Engineer: The target is bifunctional solanapyrone synthase from Alternaria solani, specifically its FAD-binding PCMH-type domain.

Target sequence: APKNPACIYTPNDVKGVSLGVKVATFVQAKFAIRSGGHSPMEYFANIDGGVLISLAGIKTLEYNADTQTQRSGFGNLWQDVYRHVNAQGRTVVGGRTGSVGLALTLGGGLSHFSNAYGWAAQNVLSYEMVLADGSIVIASEEENSDLYFAVKAGANNFGIVTHIVQRTYPL

Starting nanobody sequence: QLQLVESGGGLVQAGGSMRLSCAASGSISDDVMGWHRQAPGKQRELVAAILEDLIYYDDSVKGRFTISRDNTKNTVYLQMNSLKVEDTAVYYCARQSFTGRPRIYWGQGTQVTVSS

In silico complex, binder last:
């Protein structure tokens, strides 16, 4: 049966996610995170009587020509990312099904699906995340590297990823 | 040390309205501000919370109560409409800071009594 959260909150940026985590902590509410797109896990992401924080509004798509990297928000589908990067003559290593969200491909949950798309995570250079205390951090090889490697390996209990930066390749 | 002082409570008939105020001695712009209430013989319970534009209401008051804040006056308000006898309680202003170690600060409370 579908779950019915008491509140659905859809922030548009990492600060909004941070505010949501802080309010949820204050009110001692259970919360769950949902990314965008069609997902067989949609009903498992909902919560009865608590707060659902949906990442569907985090639609950032930014190509940096100097570094040839793509910054993408977790509200995007892979088809959105590919379309944006391909317009720059580039591509990324990502999910094979365009209607699949970035979170399903890059982050944990189903270990079998994560292994099928594990090489996509190898191309992630950094994660922008909201931690349980609401703090916003960047995790990369150079900064918070223990967190970076844990998230890259599929751990999902350290915080909420809102954005990634990926290396790109010629189209 | 931040102090919170509630005001605006009193006696009101069922169906009436009342506005509570909570004046803080320092800046509240970065903190979650909220209202809790405690009815006689009951545990203190959350009523509403606000951080910037994000607002949360307990289901028992949604649609009847409105929380707001004025950061220039360091004041949080609770507008209570369509009051019911079961809204009778001591209402407490609460502040939770996330600078450093998270802490909750409480006001002294203000009595709201709703008569039938």
């Amino acid at each position: 049966a579908p779950k019915n959260p008491a509140c659905i909150y859809t922030p548009n940026d990492v600060k909004g996610v941070s505010l949501g985590v802080k309010v949820a902590t204050f009110v001692q509410a259970k919360f769950a995170i949902r990314s965008g797109g069609h997902s067989p896990m949609e009903y498992f992401a909902n919560i009865d009587g608590g707060v659902l924080i949906s990442l569907a509004g985090i639609k950032t798509l930014e190509y940096n020509a100097d570094t040839q990297t793509q910054r993408s928000g977790f509200g995007n589908l892979w088809q959105d990312v590919y379309r944006h990067v391909n317009a720059q003559g580039r591509t990324v290593v990502g999910g094979r099904t365009g209607s699949v969200g970035l979170a399903l491909t890059l982050g944990g949950g189903l270990s079998h699906f994560s292994n099928a798309y594990g090489w996509a995570a190898q191309n992630v250079l950094s994660y922008e995340m909201v931690l349980a205390d609401g703090s916003i951090v960047i995790a990369s090889e150079e900064e918070n590297s223990d967190l970076y490697f844990a998230v890259k390996a599929g751990a999902n209990n350290f915080g909420i990823v809102t954005h990634i930066v990926q290396r790109t390749y010629p189209l | 040390q931040l102090q919170l002082v509630e005001s605006g409570g009193g006696l009101v008939q069922a169906g009436g309205s009342m506005r509570l105020s909570c004046a803080a001695s320092g800046s509240i712009s970065d903190d979650v501000m909220g209202w809790h209430r405690q009815a006689p013989g009951k545990q203190r319970e959350l009523v509403a919370a606000i951080l910037e534009d994000l607002i949360y209401y307990d289901d028992s008051v949604k649609g009847r109560f409105t929380i707001s804040r004025d950061n220039t006056k360091n004041t949080v308000y609770l507008q209570m409409n369509s009051l019911k006898v079961e809204d009778t309680a001591v209402y407490y202003c609460a502040r939770q800071s996330f600078t450093g170690r998270p802490r909750i600060y409480w006001g002294q409370g203000t009595q709201v009594t709703v008569s039938s």

Analyst: All structures and binding changes here are computed predictions, not measurements.

Engineer: The first step changes Phe98 to Gln in the binder's CDR3, numbering sequentially along the chain. The starting design has no reliable placement on the target, so Phe98 has no assignable contacts. Is predicted binding gained or reduced?

Analyst: Reduced, so the starting design remains the parent sequence. A flexible polar side chain replaces an aromatic ring, but the variant has no reliable placement either, and no contact explains the drop.

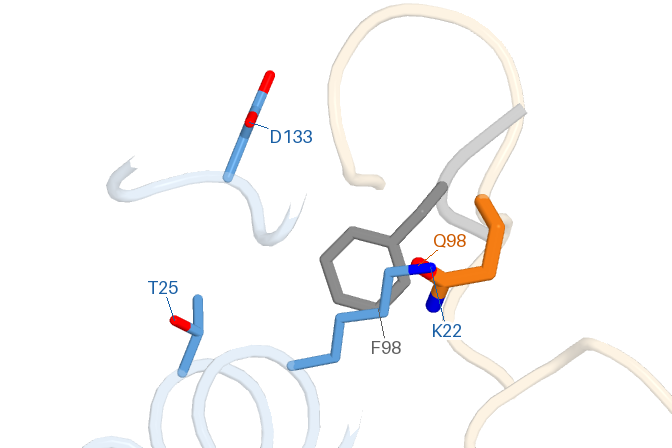
Binder Phe98 to Gln, with the old side chain gray, the new one orange, and target Lys22, Thr25 and Asp133 blue. Dashes in these pictures mark polar contacts in a single prediction; a bond that most other predictions lack is treated as absent in the text.

Engineer: In CDR2, Leu51 likewise has no established partners. Should the Leu51 to Met variant bind worse than the parent sequence?

Analyst: Yes, it is predicted to bind worse, and its position stays uncertain. Methionine is still hydrophobic, though unbranched and more flexible, so shape may matter here.

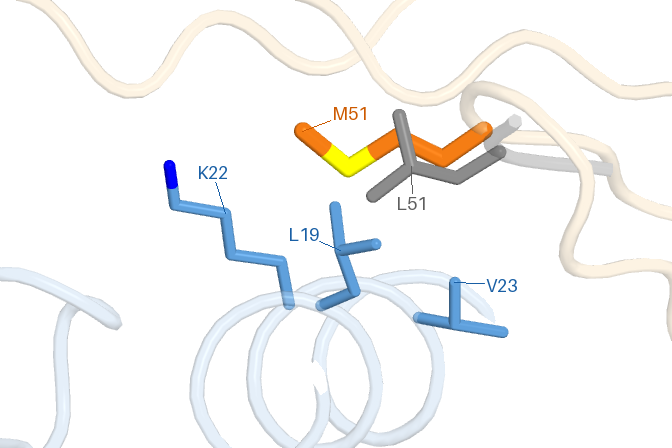
Binder Leu51 to Met, shown with target Leu19, Lys22 and Val23.

Engineer: If we change Tyr56 to Thr, another CDR2 position with unknown contacts, does the modelled binder hold on any differently?

Analyst: Yes, it is expected to lose hold. Threonine keeps a hydroxyl but gives up the ring and its reach. Without a trustworthy complex, I can't tie that to a particular contact.

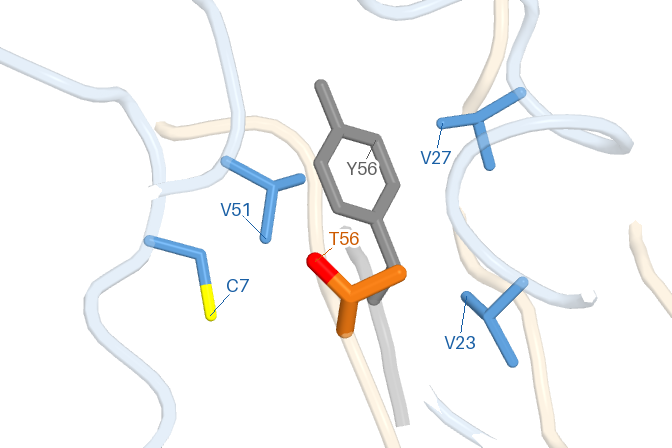
Binder Tyr56 to Thr, shown with target Cys7, Val23, Val27 and Val51.

Engineer: The partners of Leu54 in CDR2 are also undetermined. Is the target predicted to be bound less tightly after Leu54 to Tyr?

Analyst: Yes, less tightly. The larger ring with its polar tip may be harder to accommodate, though the binding arrangement remains unresolved.

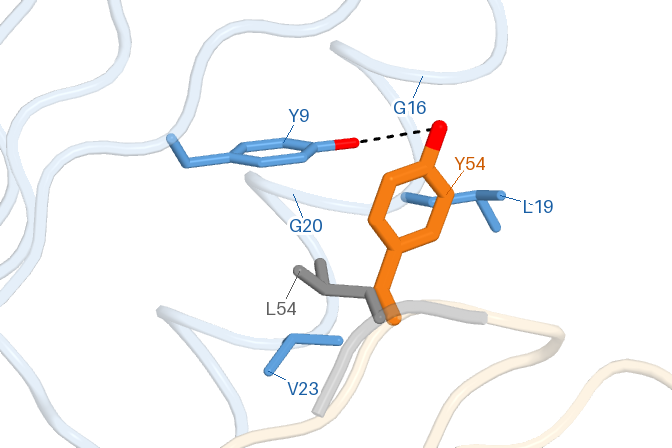
Binder Leu54 to Tyr, shown with target Tyr9, Gly16, Leu19, Gly20 and Val23.

Engineer: At the same position, is predicted binding gained or reduced with Leu54 to Ile?

Analyst: Reduced, again with no dependable contacts. Isoleucine is the same size as leucine but branches nearer the backbone, so extra bulk cannot account for both results.

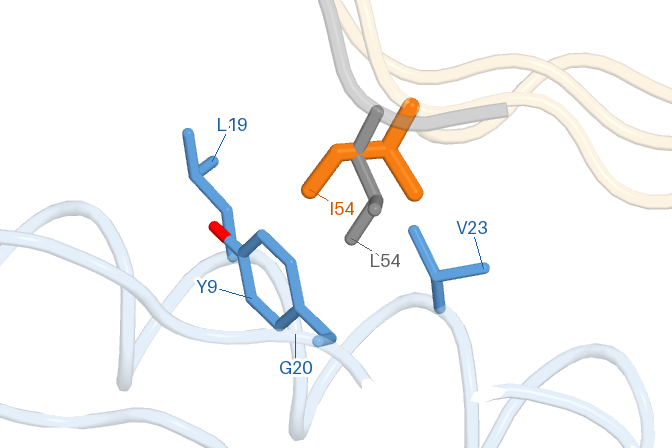
Binder Leu54 to Ile, shown with target Tyr9, Leu19, Gly20 and Val23.

Engineer: In CDR1, we can't say what Val32 touches. Should the Val32 to Ile variant bind worse than the parent sequence?

Analyst: Yes, the prediction is worse. The change adds just one methylene group, and the complex is too uncertain to show why that hurts.

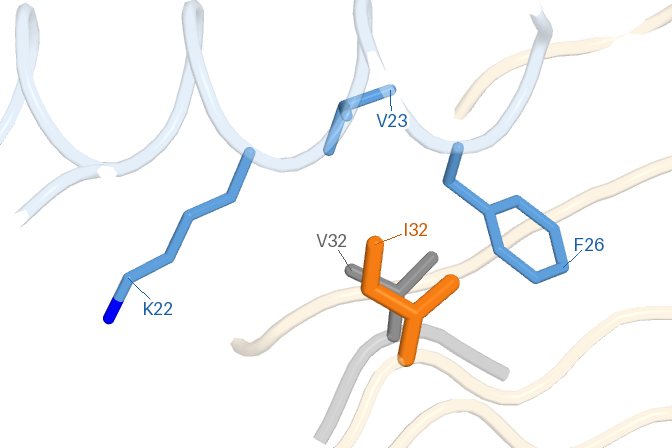
Binder Val32 to Ile, shown with target Lys22, Val23 and Phe26.

Engineer: Back in CDR2, with its contacts still unknown, does changing Leu54 to Trp alter the modelled hold?

Analyst: Yes, it weakens, and no convincing placement emerges. Two aromatics and an isomer all trail leucine, which suggests a preference for its particular shape.

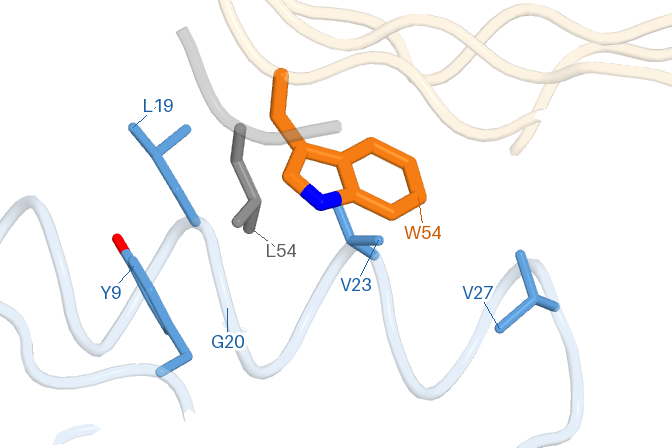
Binder Leu54 to Trp, shown with target Tyr9, Leu19, Gly20, Val23 and Val27.

Engineer: Leu51 to Asp puts a negative charge in CDR2, at a position with no defined partners. Is the target expected to be bound less tightly?

Analyst: Yes, less tightly, and this variant's location on the target is doubtful too. With methionine also falling short, leucine's combination of shape and hydrophobicity may be what counts.

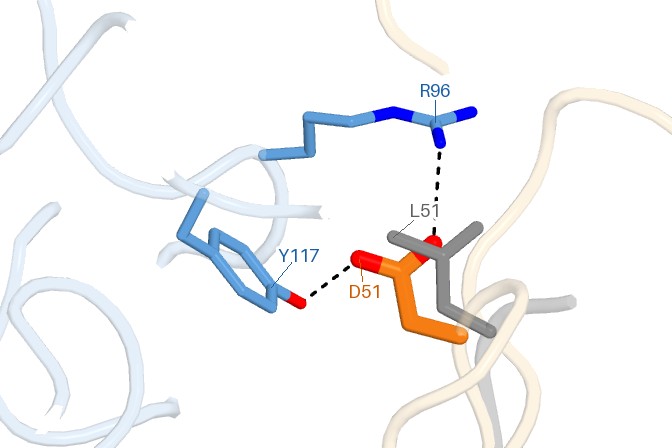
Binder Leu51 to Asp, with the old binder laid onto the new pose and target Arg96 and Tyr117 drawn.

Engineer: Pro102 in CDR3 has no assignable contacts either. Is predicted binding gained or reduced with Pro102 to Ile?

Analyst: Gained, and Ile102 joins the parent sequence. The binder now has a credible placement against the target helix carrying Leu19, Lys22, Val23 and Phe26, while Ile102 rests against Asp133 in a target loop. Isoleucine cannot pair with that residue's charge, so the benefit may come from packing, or from freeing CDR3 of proline's backbone constraint.

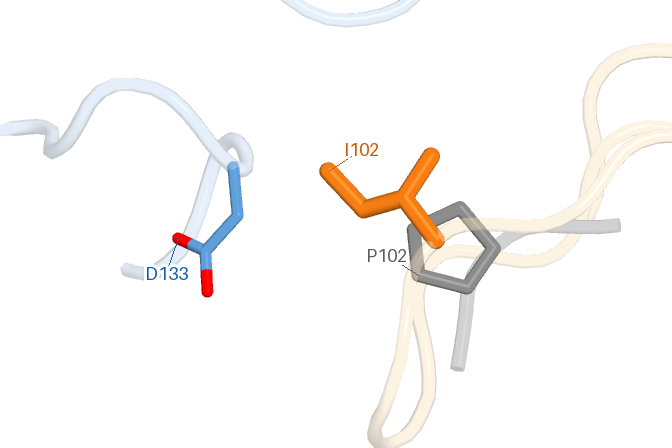
Binder Pro102 to Ile, shown with target Asp133.

Engineer: In this parent sequence, Glu52 of CDR2 forms a salt bridge with target Lys15 and lies against Leu19. Should the Glu52 to Gln variant bind worse?

Analyst: Yes, it is predicted to bind far worse, and the binder no longer settles in a reliable position. Glutamine has nearly the same shape but no charge, which points to the salt bridge as the important feature.

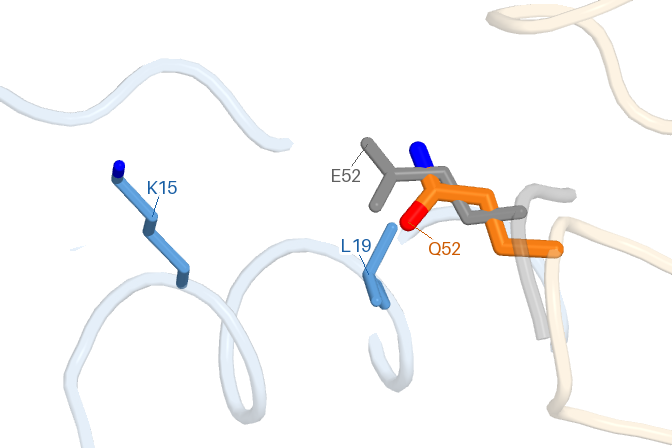
Binder Glu52 to Gln, shown with target Lys15 and Leu19.

Engineer: If we instead change Glu52 to Tyr, beside the same target Lys15 and Leu19, does the modelled binder hold on any differently?

Analyst: Yes, its predicted hold is much weaker, and its placement becomes uncertain. A ring could in principle cover Leu19, but like glutamine, tyrosine offers Lys15 no negative charge. That shared loss is the likely cause.

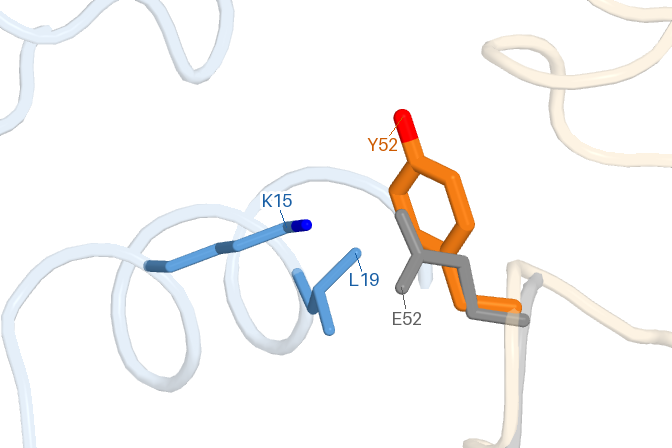
Binder Glu52 to Tyr, shown with target Lys15 and Leu19.

Engineer: Val32 in CDR1 now nestles against target Lys22, Val23 and Phe26. Is the target predicted to be bound less tightly after Val32 to Ala?

Analyst: Yes, far less tightly, with no dependable complex left. Alanine probably leaves a gap against the helix. Isoleucine also does worse, albeit in the starting design, so valine may be close to the ideal size.

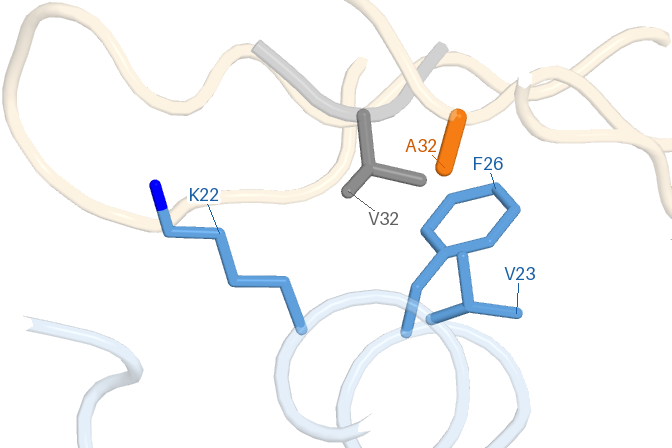
Binder Val32 to Ala, shown with target Lys22, Val23 and Phe26.

Engineer: Phe98 to Gln comes up again, now with Ile102 present and the CDR3 phenylalanine touching target Lys22, Thr25 and Asp133. Is predicted binding gained or reduced?

Analyst: Greatly reduced, and confidence in the placement is lost. Although those target residues are polar, their carbon atoms offer a surface for a flat ring. Glutamine probably covers it poorly.

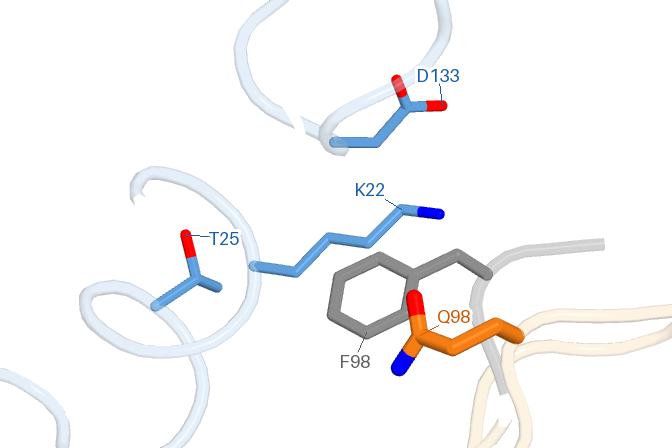
Binder Phe98 to Gln in the Ile102 background, shown with target Lys22, Thr25 and Asp133.

Engineer: Phe98 to Trp keeps an aromatic ring at that same patch. Should this variant bind worse than the parent sequence?

Analyst: Yes, far worse by prediction, and its contacts can't be assigned. Aromatic character alone seems insufficient. The larger indole may not fit the space that phenylalanine occupies against the target's helix and loop.

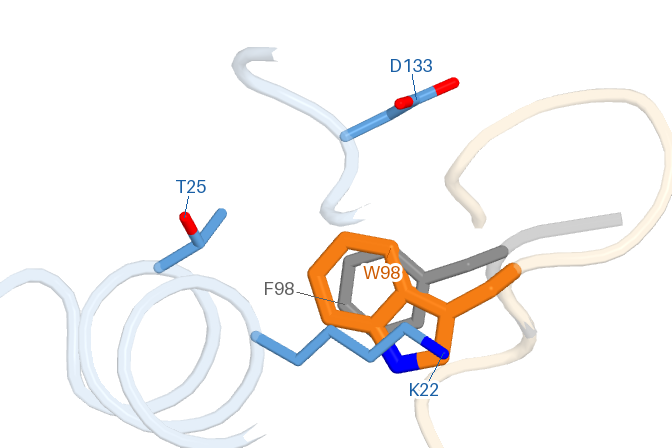
Binder Phe98 to Trp, shown with target Lys22, Thr25 and Asp133.

Engineer: Gln96 in CDR3 leans on target Phe26 and hydrogen bonds to its backbone. If we change Gln96 to Met, does the modelled binder hold on any differently?

Analyst: Yes, it is expected to hold on far better, so Met96 is carried forward with Ile102. The hydrogen bond disappears, but methionine packs against both Thr25 and Phe26. A flexible nonpolar chain probably suits the surroundings of that ring, and it costs less to remove from water than an amide does.

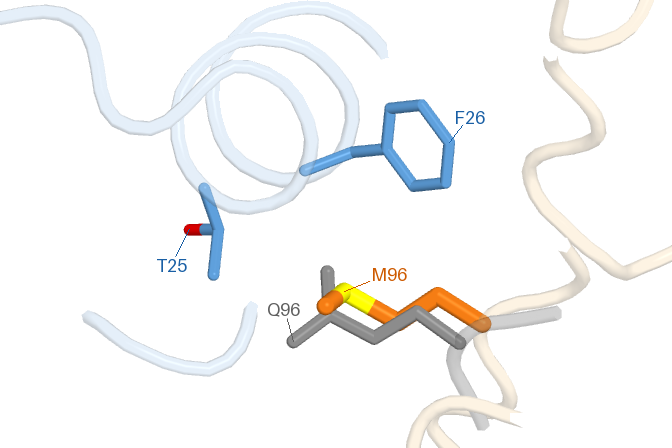
Binder Gln96 to Met, shown with target Thr25 and Phe26.

Engineer: Ile104, also in CDR3, only grazes target Phe26. Is the target predicted to be bound less tightly after Ile104 to Lys?

Analyst: No, more tightly, and Lys104 enters the parent sequence. It lies against Phe26 and hydrogen bonds to that residue's backbone. Lysine's length probably allows both, with its carbon chain along the ring and its amine reaching a carbonyl near the helix end, where such groups often lack partners.

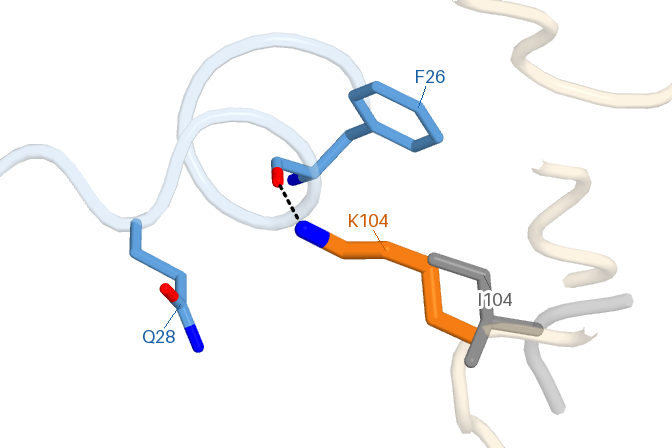
Binder Ile104 to Lys, shown with target Phe26 and Gln28.

Engineer: Tyr56 in CDR2 sits against target Val27. Is predicted binding gained or reduced with Tyr56 to Lys?

Analyst: Sharply reduced. Lys56 makes only glancing contact with target Val23 and Val27, and the binder's framework Leu46 loses its contact with Phe26. A charged, flexible chain seems a poor substitute for a ring on this hydrophobic patch, and the disturbance appears to spread. The earlier threonine result also fits a need for the ring.

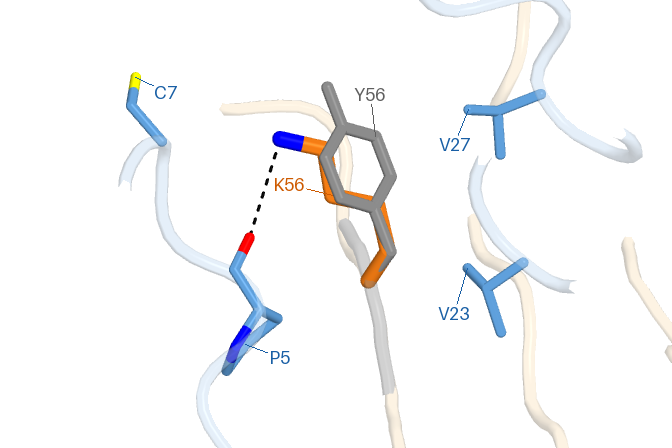
Binder Tyr56 to Lys, shown with target Pro5, Cys7, Val23 and Val27.

Engineer: Ala94, at the base of CDR3, touches target Phe26. Should the Ala94 to Tyr variant bind worse than the parent sequence?

Analyst: Yes, the prediction is far worse, and the binder can no longer be placed with confidence. Alanine's small methyl group probably leaves room for Phe26, whereas tyrosine would compete for that space.

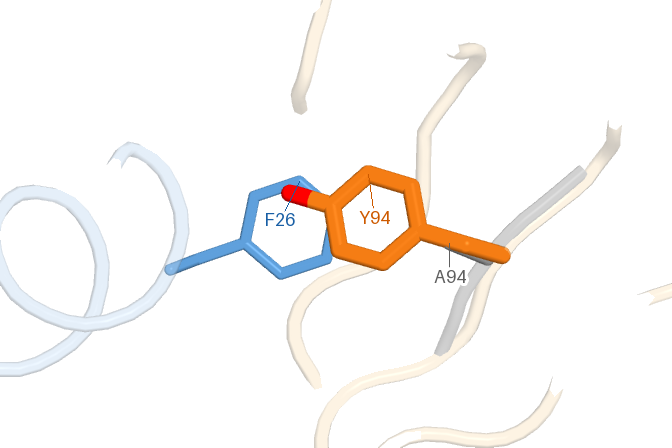
Binder Ala94 to Tyr, with the variant laid onto the earlier design's pose and target Phe26 drawn.

Engineer: Which design comes out best overall?

Analyst: The one combining Pro102 to Ile, Gln96 to Met and Ile104 to Lys, all in CDR3. It is predicted to bind far better than the starting design, though confidence in its interface is only moderate.

Final sequence: QLQLVESGGGLVQAGGSMRLSCAASGSISDDVMGWHRQAPGKQRELVAAILEDLIYYDDSVKGRFTISRDNTKNTVYLQMNSLKVEDTAVYYCARMSFTGRIRKYWGQGTQVTVSS

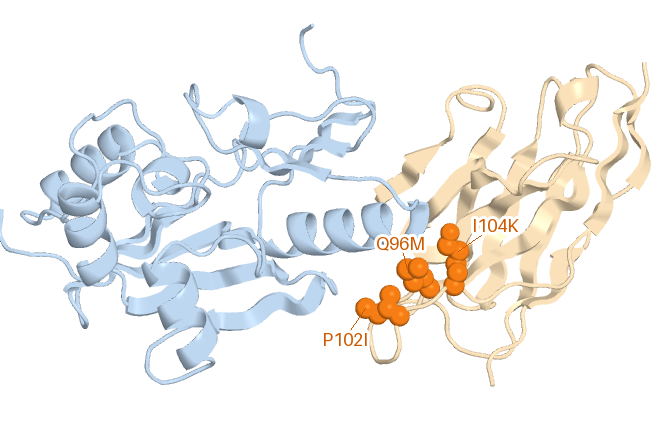
The whole final complex, with the target pale blue, the binder pale orange, and the changed side chains Met96, Ile102 and Lys104 as orange spheres.

Engineer: What does this target want from a binder?

Analyst: The predictions favor a close, mostly hydrophobic fit along one target helix, especially around Phe26. The binder surrounds that residue with Val32, Ala49, Ala94, Met96 and Lys104, plus framework His36 and Leu46. The preferred side chains are small at 94, flexible and nonpolar at 96, and long with a hydrogen bond donor at 104. His36, Leu46 and Ala49 are never varied, so their preferences are unknown.

Elsewhere, the predictions favor binder leucines at 51 and 54 over target Leu19 and Val23, a tyrosine ring at 56 against Val27, and a negative charge at 52 opposite Lys15. Toward target Asp133, they favor phenylalanine at 98 and isoleucine over proline at 102.

They argue against neutralizing Glu52, shrinking Val32, putting a bulky ring at 94, or removing the rings at 56 and 98. Even similar side chains call for caution: tryptophan at 98 does far worse, and Ile32, Met51 and Ile54 all fall short, though those three are compared only in the poorly placed starting design. In these models, the target seems to need matching shape as well as hydrophobic surface.